Researcher: The surface this nanobody covers on its target, a bacterial plasmid stabilization protein, is a largely hydrophobic stretch of beta sheet, bordered by loops and helices that carry charged residues.

The target sequence is: MEIFQTADFTKQLRKFPKDSLRLYMVQEKRFRENLRDPRLHMKKLQGLDGVYSFRVTRLYRVLFYFQSSDAVVFFAIGHRKDVYR

The starting nanobody is: EVQLVESGGGLVQPGGSLRLSCAASGFTFSIFVMSWVRQAPGKGLEWIGRIINADIIKYNPSLESLVTISRDNSKNTLYLQMNSLRAEDTATYYCARLTLKFGGGGYYLKMDVWGQGTTVTVSS

Modeller: The structures and binding effects we discuss are all computed, with no experimental measurement behind them. Numbering runs sequentially along each chain, without an antibody scheme. Each round makes replacements in the parent, the best design so far.

Researcher: The first round is I31L/T99V. The binder's I31, in CDR1, rests against target F4 and V73 and has a backbone hydrogen bond to Y65. Its T99, in CDR3, grazes target D8. What's the binding verdict?

Modeller: Unfavorable: predicted binding is weaker, so the parent stays. No reliable pose emerges. Leucine branches farther from the backbone than isoleucine and may fit differently, but either replacement could be responsible.

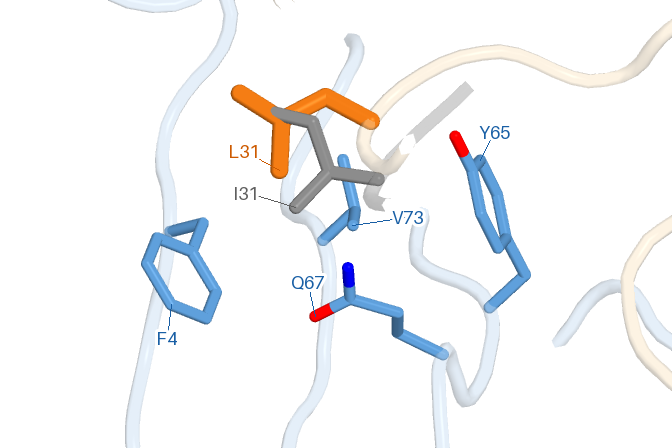
I31L beside target F4, Y65, Q67 and V73, with the old side chain gray, the new one orange and target residues blue. The close-ups each come from a single predicted structure, whose polar contacts are dashed; some don't hold up in repeat predictions, and the text doesn't count them.

Researcher: In I56N/L100Q, the binder's I56 in CDR2 brushes target D49 and G50, while its L100 in CDR3 lies against target L48, Y65 and F75. Does the binder attach better?

Modeller: No, it is predicted to attach less well, and its placement is uncertain. Putting a polar amide among three hydrophobic target side chains is a plausible cost, though L100Q is not tested alone.

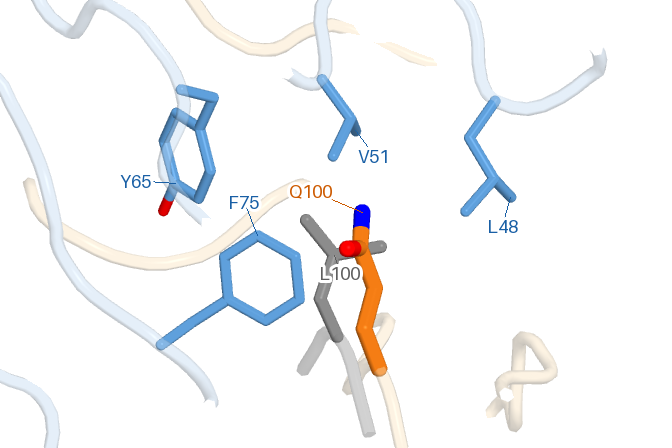
L100Q with target L48, V51, Y65 and F75.

Researcher: G104S adds a side chain at a CDR3 position with no consistent target contact. Is that bad news for binding?

Modeller: Neither good nor bad in the prediction, so the parent stands. Serine only skims target D82, probably too lightly to matter.

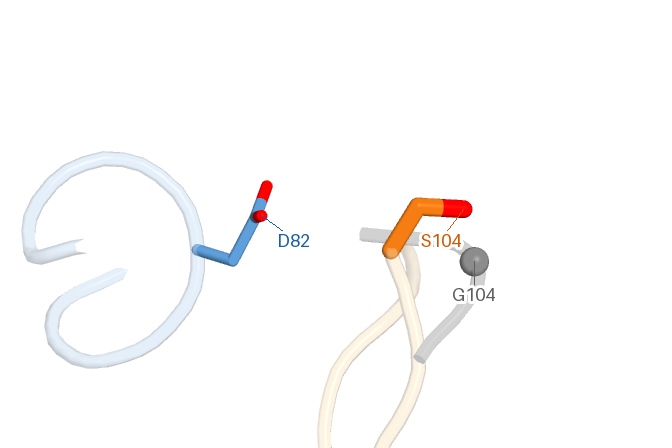
G104S near target D82.

Researcher: I31T/I56H changes the binder's contact with target F4 and V73, and its light touch on D49 and G50. Does it compromise binding?

Modeller: No, it roughly matches the parent in predicted binding and is not carried forward. Threonine keeps isoleucine's contacts, perhaps because both branch at the beta carbon. Histidine settles against target D49 and G50 and hydrogen bonds to D49, while binder I52 loses a backbone hydrogen bond to target Q67. Gains and losses may cancel.

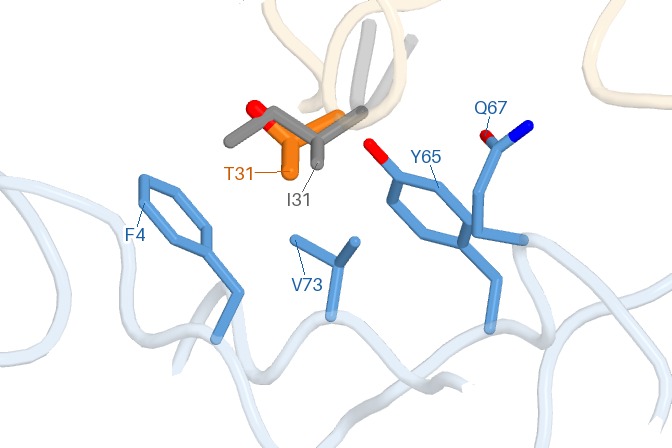
I31T with target F4, Y65, Q67 and V73.

Researcher: I31W/R50H replaces that same isoleucine over target F4 and V73, plus a CDR2 arginine that just reaches target L48 and D49. What's the verdict?

Modeller: Unfavorable: much weaker predicted binding, with no dependable pose. Tryptophan may be too bulky here, although this pair cannot separate its effect from the loss of arginine.

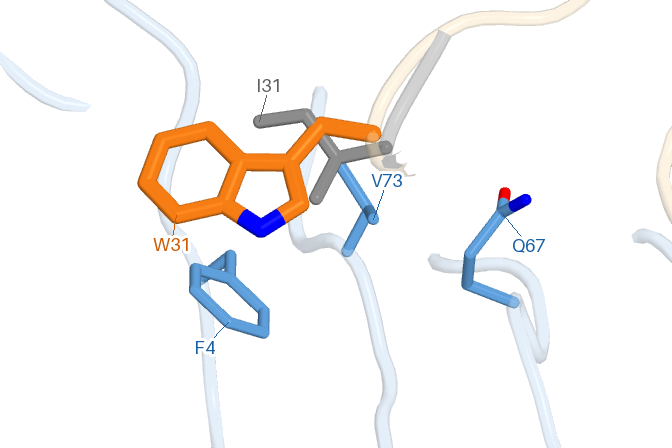
I31W laid onto the parent's pose, with target F4, Q67 and V73.

Researcher: F102L changes a CDR3 residue that sits against target L63, A76, G78, D82 and V83. Does the binder attach better?

Modeller: Yes, it is predicted to attach far better, and this becomes the parent. Leucine retains target L63, A76 and V83. Binder Y107 gains contact with target F75, while binder I52 loses its backbone bond to Q67. The contacts alone don't explain so large a gain, but leucine may fill this hydrophobic site with less strain than a rigid ring.

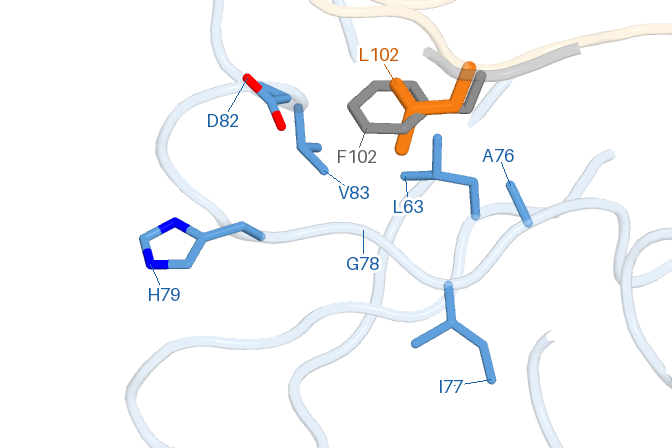
F102L among target L63, A76, G78, D82 and V83.

Researcher: L102V shortens that leucine, which touches target L63, A76 and V83. Is this bad news?

Modeller: Yes, very bad news for predicted binding, so leucine stays. Valine holds only target L63, and binder Y107 loses target F75. Valine is probably too short to span the site.

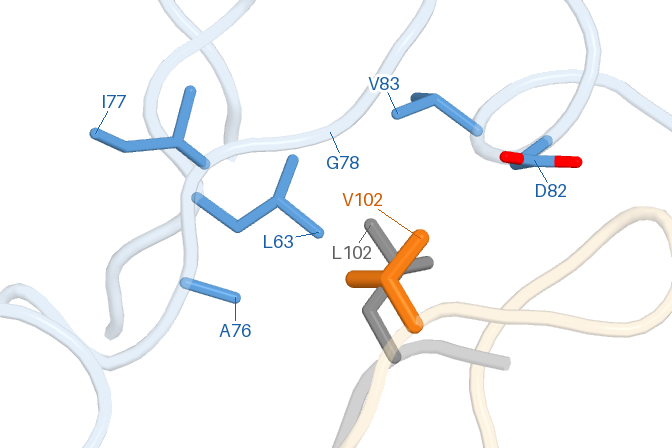
L102V with target L63, A76, G78 and V83.

Researcher: Now I31W comes alone, replacing the binder's isoleucine against target F4 and V73. Does it compromise binding?

Modeller: Yes, severely in the prediction, and no trustworthy pose remains. Tryptophan is thus enough to cause a large loss without R50H, presumably because its double ring crowds this part of the sheet.

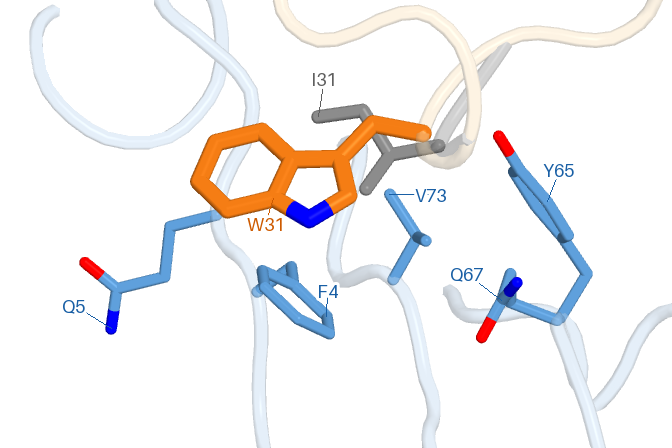
I31W overlaid on the parent's pose, with target F4, Q5, Y65, Q67 and V73.

Researcher: L102K/Y107R changes two CDR3 residues. The leucine meets target L63, A76 and V83. The tyrosine covers target L45, L48, V51 and F75 and hydrogen bonds to the backbone of Q46 and L48. What's the verdict?

Modeller: Unfavorable: computed binding is far weaker, and the binder cannot be placed reliably. Burying charges against hydrophobic surfaces is likely costly, though each replacement's share is unknown.

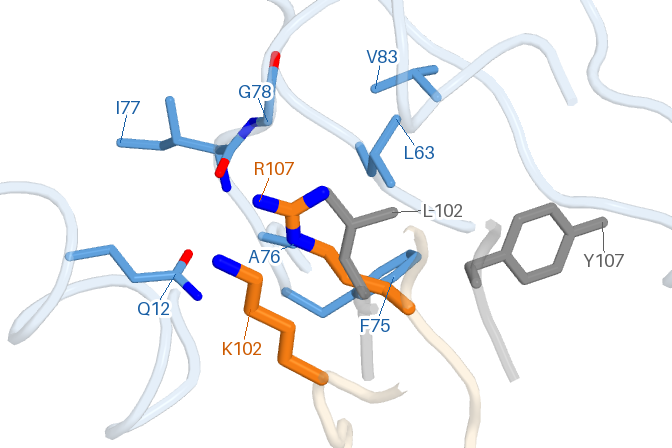
L102K/Y107R laid onto the parent's pose, with target L63, F75, A76 and V83.

Researcher: G104N/Y107L replaces that same tyrosine, along with the CDR3 glycine now grazing target D82. Does the binder attach better?

Modeller: Yes, it is expected to attach better, and both replacements join the parent. Binder N104 makes a backbone hydrogen bond to target R85. Binder L107 keeps target L45, V51 and F75 but gives up L48 and tyrosine's hydrogen bonds. Meanwhile, binder L100 picks up target L48, and binder I52 regains its bond to Q67. Hydrophobic contact seems sufficient at 107, but the credit belongs to the pair.

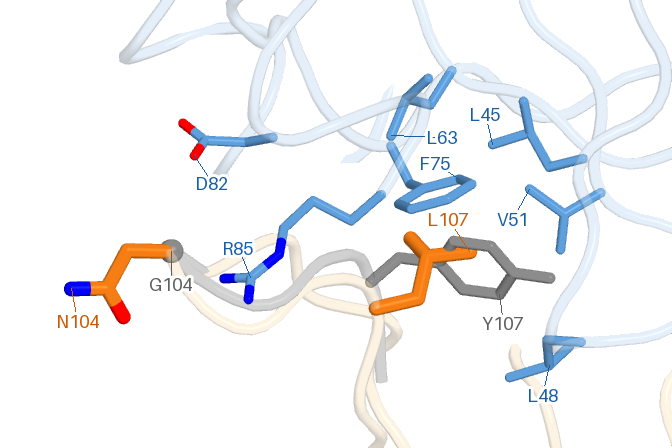
G104N/Y107L with target L45, L48, V51, F75, D82 and R85.

Researcher: I31K/L100I alters the binder's contact with target F4 and V73, and its contact with L48, Y65 and F75. Is that bad news?

Modeller: Yes, predicted binding falls, and the parent stays. Isoleucine at 100 keeps all three partners, whereas lysine at 31 keeps target F4 and the backbone bond but loses V73. That points toward lysine without clearing isoleucine.

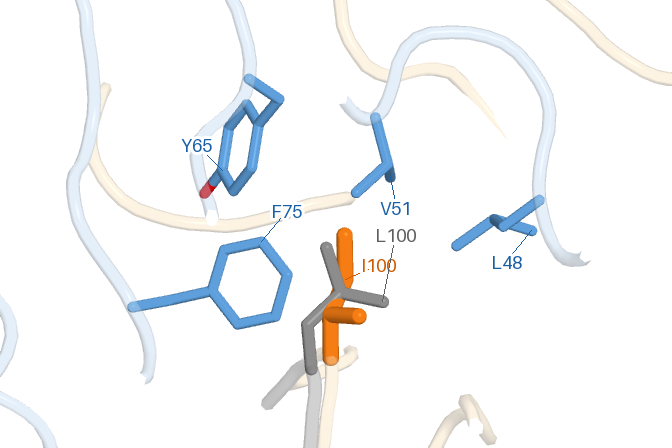
L100I with target L48, V51, Y65 and F75.

Researcher: L100Y/G106W enlarges the leucine on target L48, Y65 and F75, and a CDR3 glycine lightly touching target D82 and R85. Does it compromise binding?

Modeller: Yes, modelled binding is much weaker. Tyrosine trades target L48 for V51, and tryptophan merely brushes R85. Despite some new contacts elsewhere, binder L102 loses target L63 and V83, suggesting that the added bulk shifts CDR3 out of its seat.

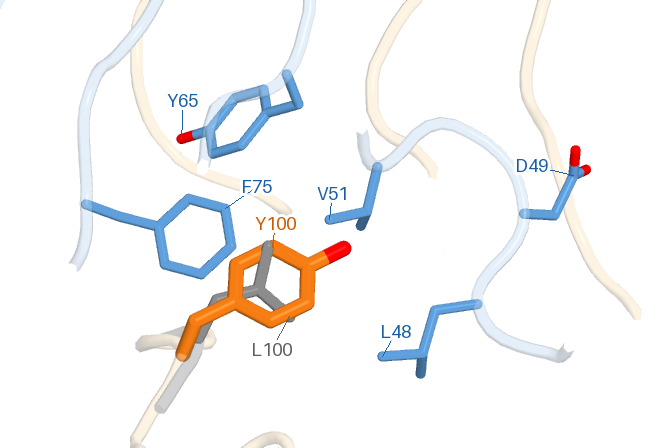
L100Y with target L48, D49, V51, Y65 and F75.

Researcher: L102N replaces the binder's leucine, which in this parent contacts target L63, G78, D82 and V83. What's the verdict?

Modeller: Unfavorable: far weaker predicted binding, without a reliable pose. Asparagine is close to leucine in size but polar, so the site appears to need hydrophobic character as well as reach.

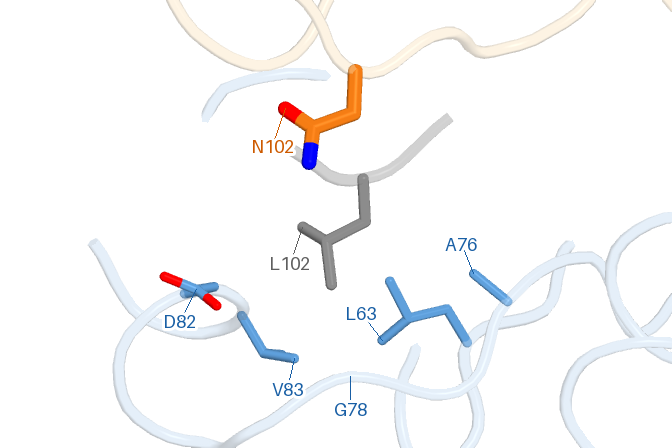
L102N overlaid on the parent's pose, with target L63, A76, G78, D82 and V83.

Researcher: L98D/T99V sits early in CDR3. The leucine has no lasting target contact, and the threonine grazes target D8. Does the binder attach better?

Modeller: Yes, it attaches better in the prediction, making this the parent. Aspartate has no stable target contact either, and valine still only grazes D8. Binder I56 gains target G50, while binder S30 and I52 lose backbone bonds to target Q67. These contacts don't explain the gain, which might come from loop shape. T99V also appears in the first round's losing pair, so its own effect is unresolved.

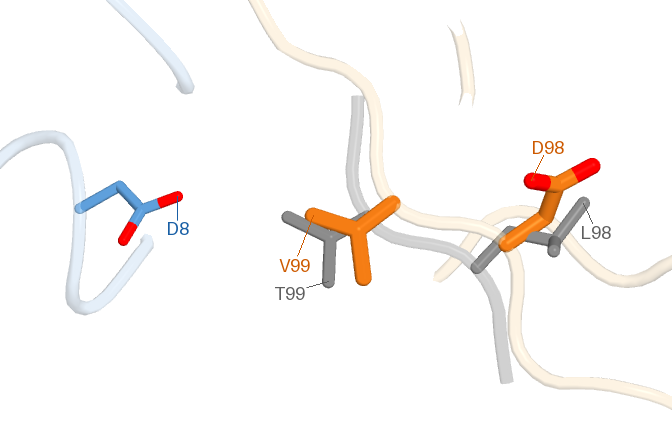
L98D/T99V near target D8.

Researcher: N104E replaces the binder's asparagine that has a backbone hydrogen bond to target R85. Is that bad news?

Modeller: Neither good nor bad: predicted binding is about the same, and asparagine stays. Glutamate only skims target D82 and R85, so that hydrogen bond seems dispensable.

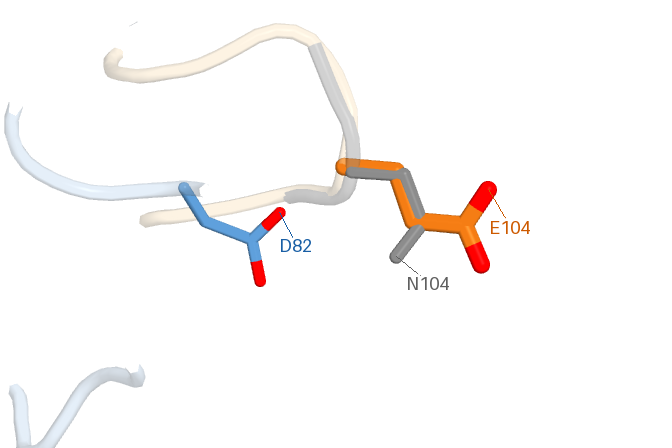
N104E near target D82.

Researcher: In V33L/I56T, the CDR1 valine just reaches target Y65, and the CDR2 isoleucine rests on target D49 and G50. Does the pair compromise binding?

Modeller: No, computed binding about matches the parent, which is retained. Leucine makes fuller contact with target Y65, threonine keeps only D49, and binder L107 exchanges target V51 for L63. These small shifts may offset one another.

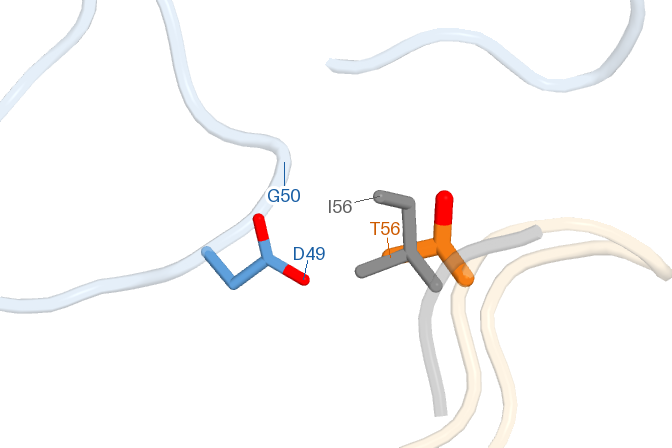
I56T with target D49 and G50.

Researcher: G106N gives a side chain to the CDR3 glycine that brushes target D82 and R85. What's the verdict?

Modeller: Unfavorable: weaker predicted binding. Asparagine hydrogen bonds to target R85, but binder L102 loses target G78 and V83. As with the pair containing G106W, losing glycine may disturb the loop shape that seats L102.

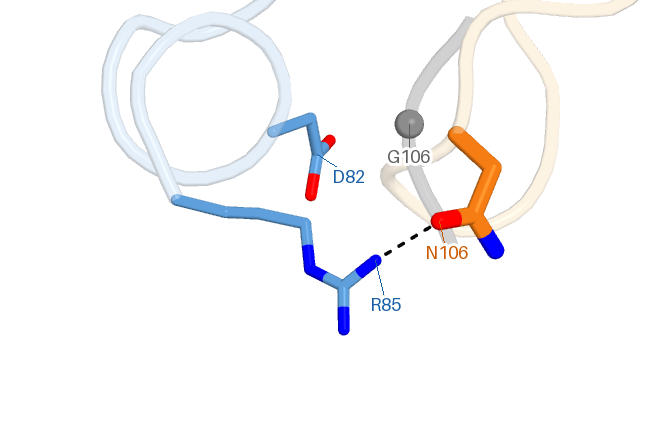
G106N with target D82 and R85.

Researcher: L102V/G103Y changes the leucine against target L63, G78, D82 and V83, and its CDR3 neighbor, which grazes D82. Does the binder attach better?

Modeller: No, it is predicted to attach far less well. Valine again holds only target L63, and tyrosine hardly reaches D82. This resembles L102V alone, so a larger neighbor apparently cannot make up for the lost reach.

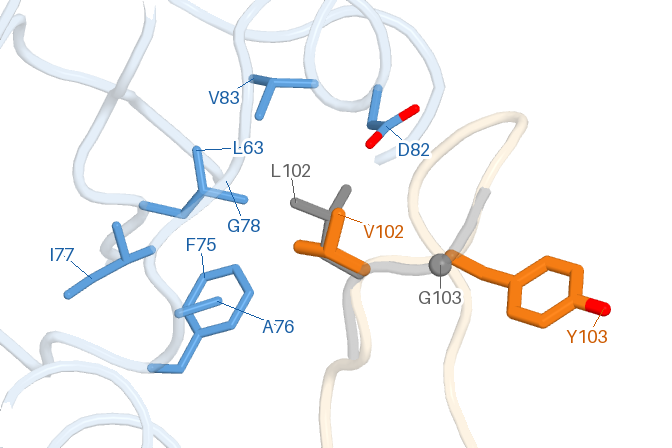
L102V/G103Y with target L63, F75, G78, D82 and V83.

Researcher: Which design ranks best overall?

Modeller: The one carrying L98D/T99V/F102L/G104N/Y107L. It is predicted to bind far better than the start, and its interface is modelled with confidence.

Its sequence is: EVQLVESGGGLVQPGGSLRLSCAASGFTFSIFVMSWVRQAPGKGLEWIGRIINADIIKYNPSLESLVTISRDNSKNTLYLQMNSLRAEDTATYYCARDVLKLGNGGLYLKMDVWGQGTTVTVSS

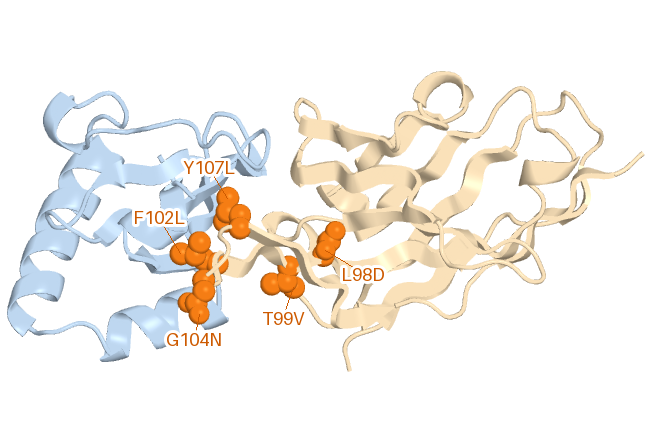
The whole final complex, with the target pale blue, the binder pale orange and side chains that differ from the start as orange spheres.

Researcher: So what does this target want from a binder?

Modeller: The predictions favor medium-sized hydrophobic side chains across the sheet and its borders. The clearest case is binder position 102, facing target L63 and V83, where leucine far outranks phenylalanine, valine and asparagine. Binder L100 covers target L48, Y65 and F75, and binder L107 covers L45, V51 and F75, though those preferences rest on paired replacements. At binder position 31, isoleucine suits target F4 and V73, and threonine appears tolerated.

Around this core, binder K101 forms a salt bridge with target D8, and binder N53 hydrogen bonds to the backbone of target F66, but neither is varied. Binder positions 56 and 104 appear to allow some variety, and D98 with V99 is favored as a pair for unclear reasons.

The predictions argue against tryptophan at 31, short or polar residues at 102 and, less certainly, polar or charged groups at 100 and 107. They also favor keeping glycine at 106, where an added hydrogen bond does not appear to repay the packing lost at 102.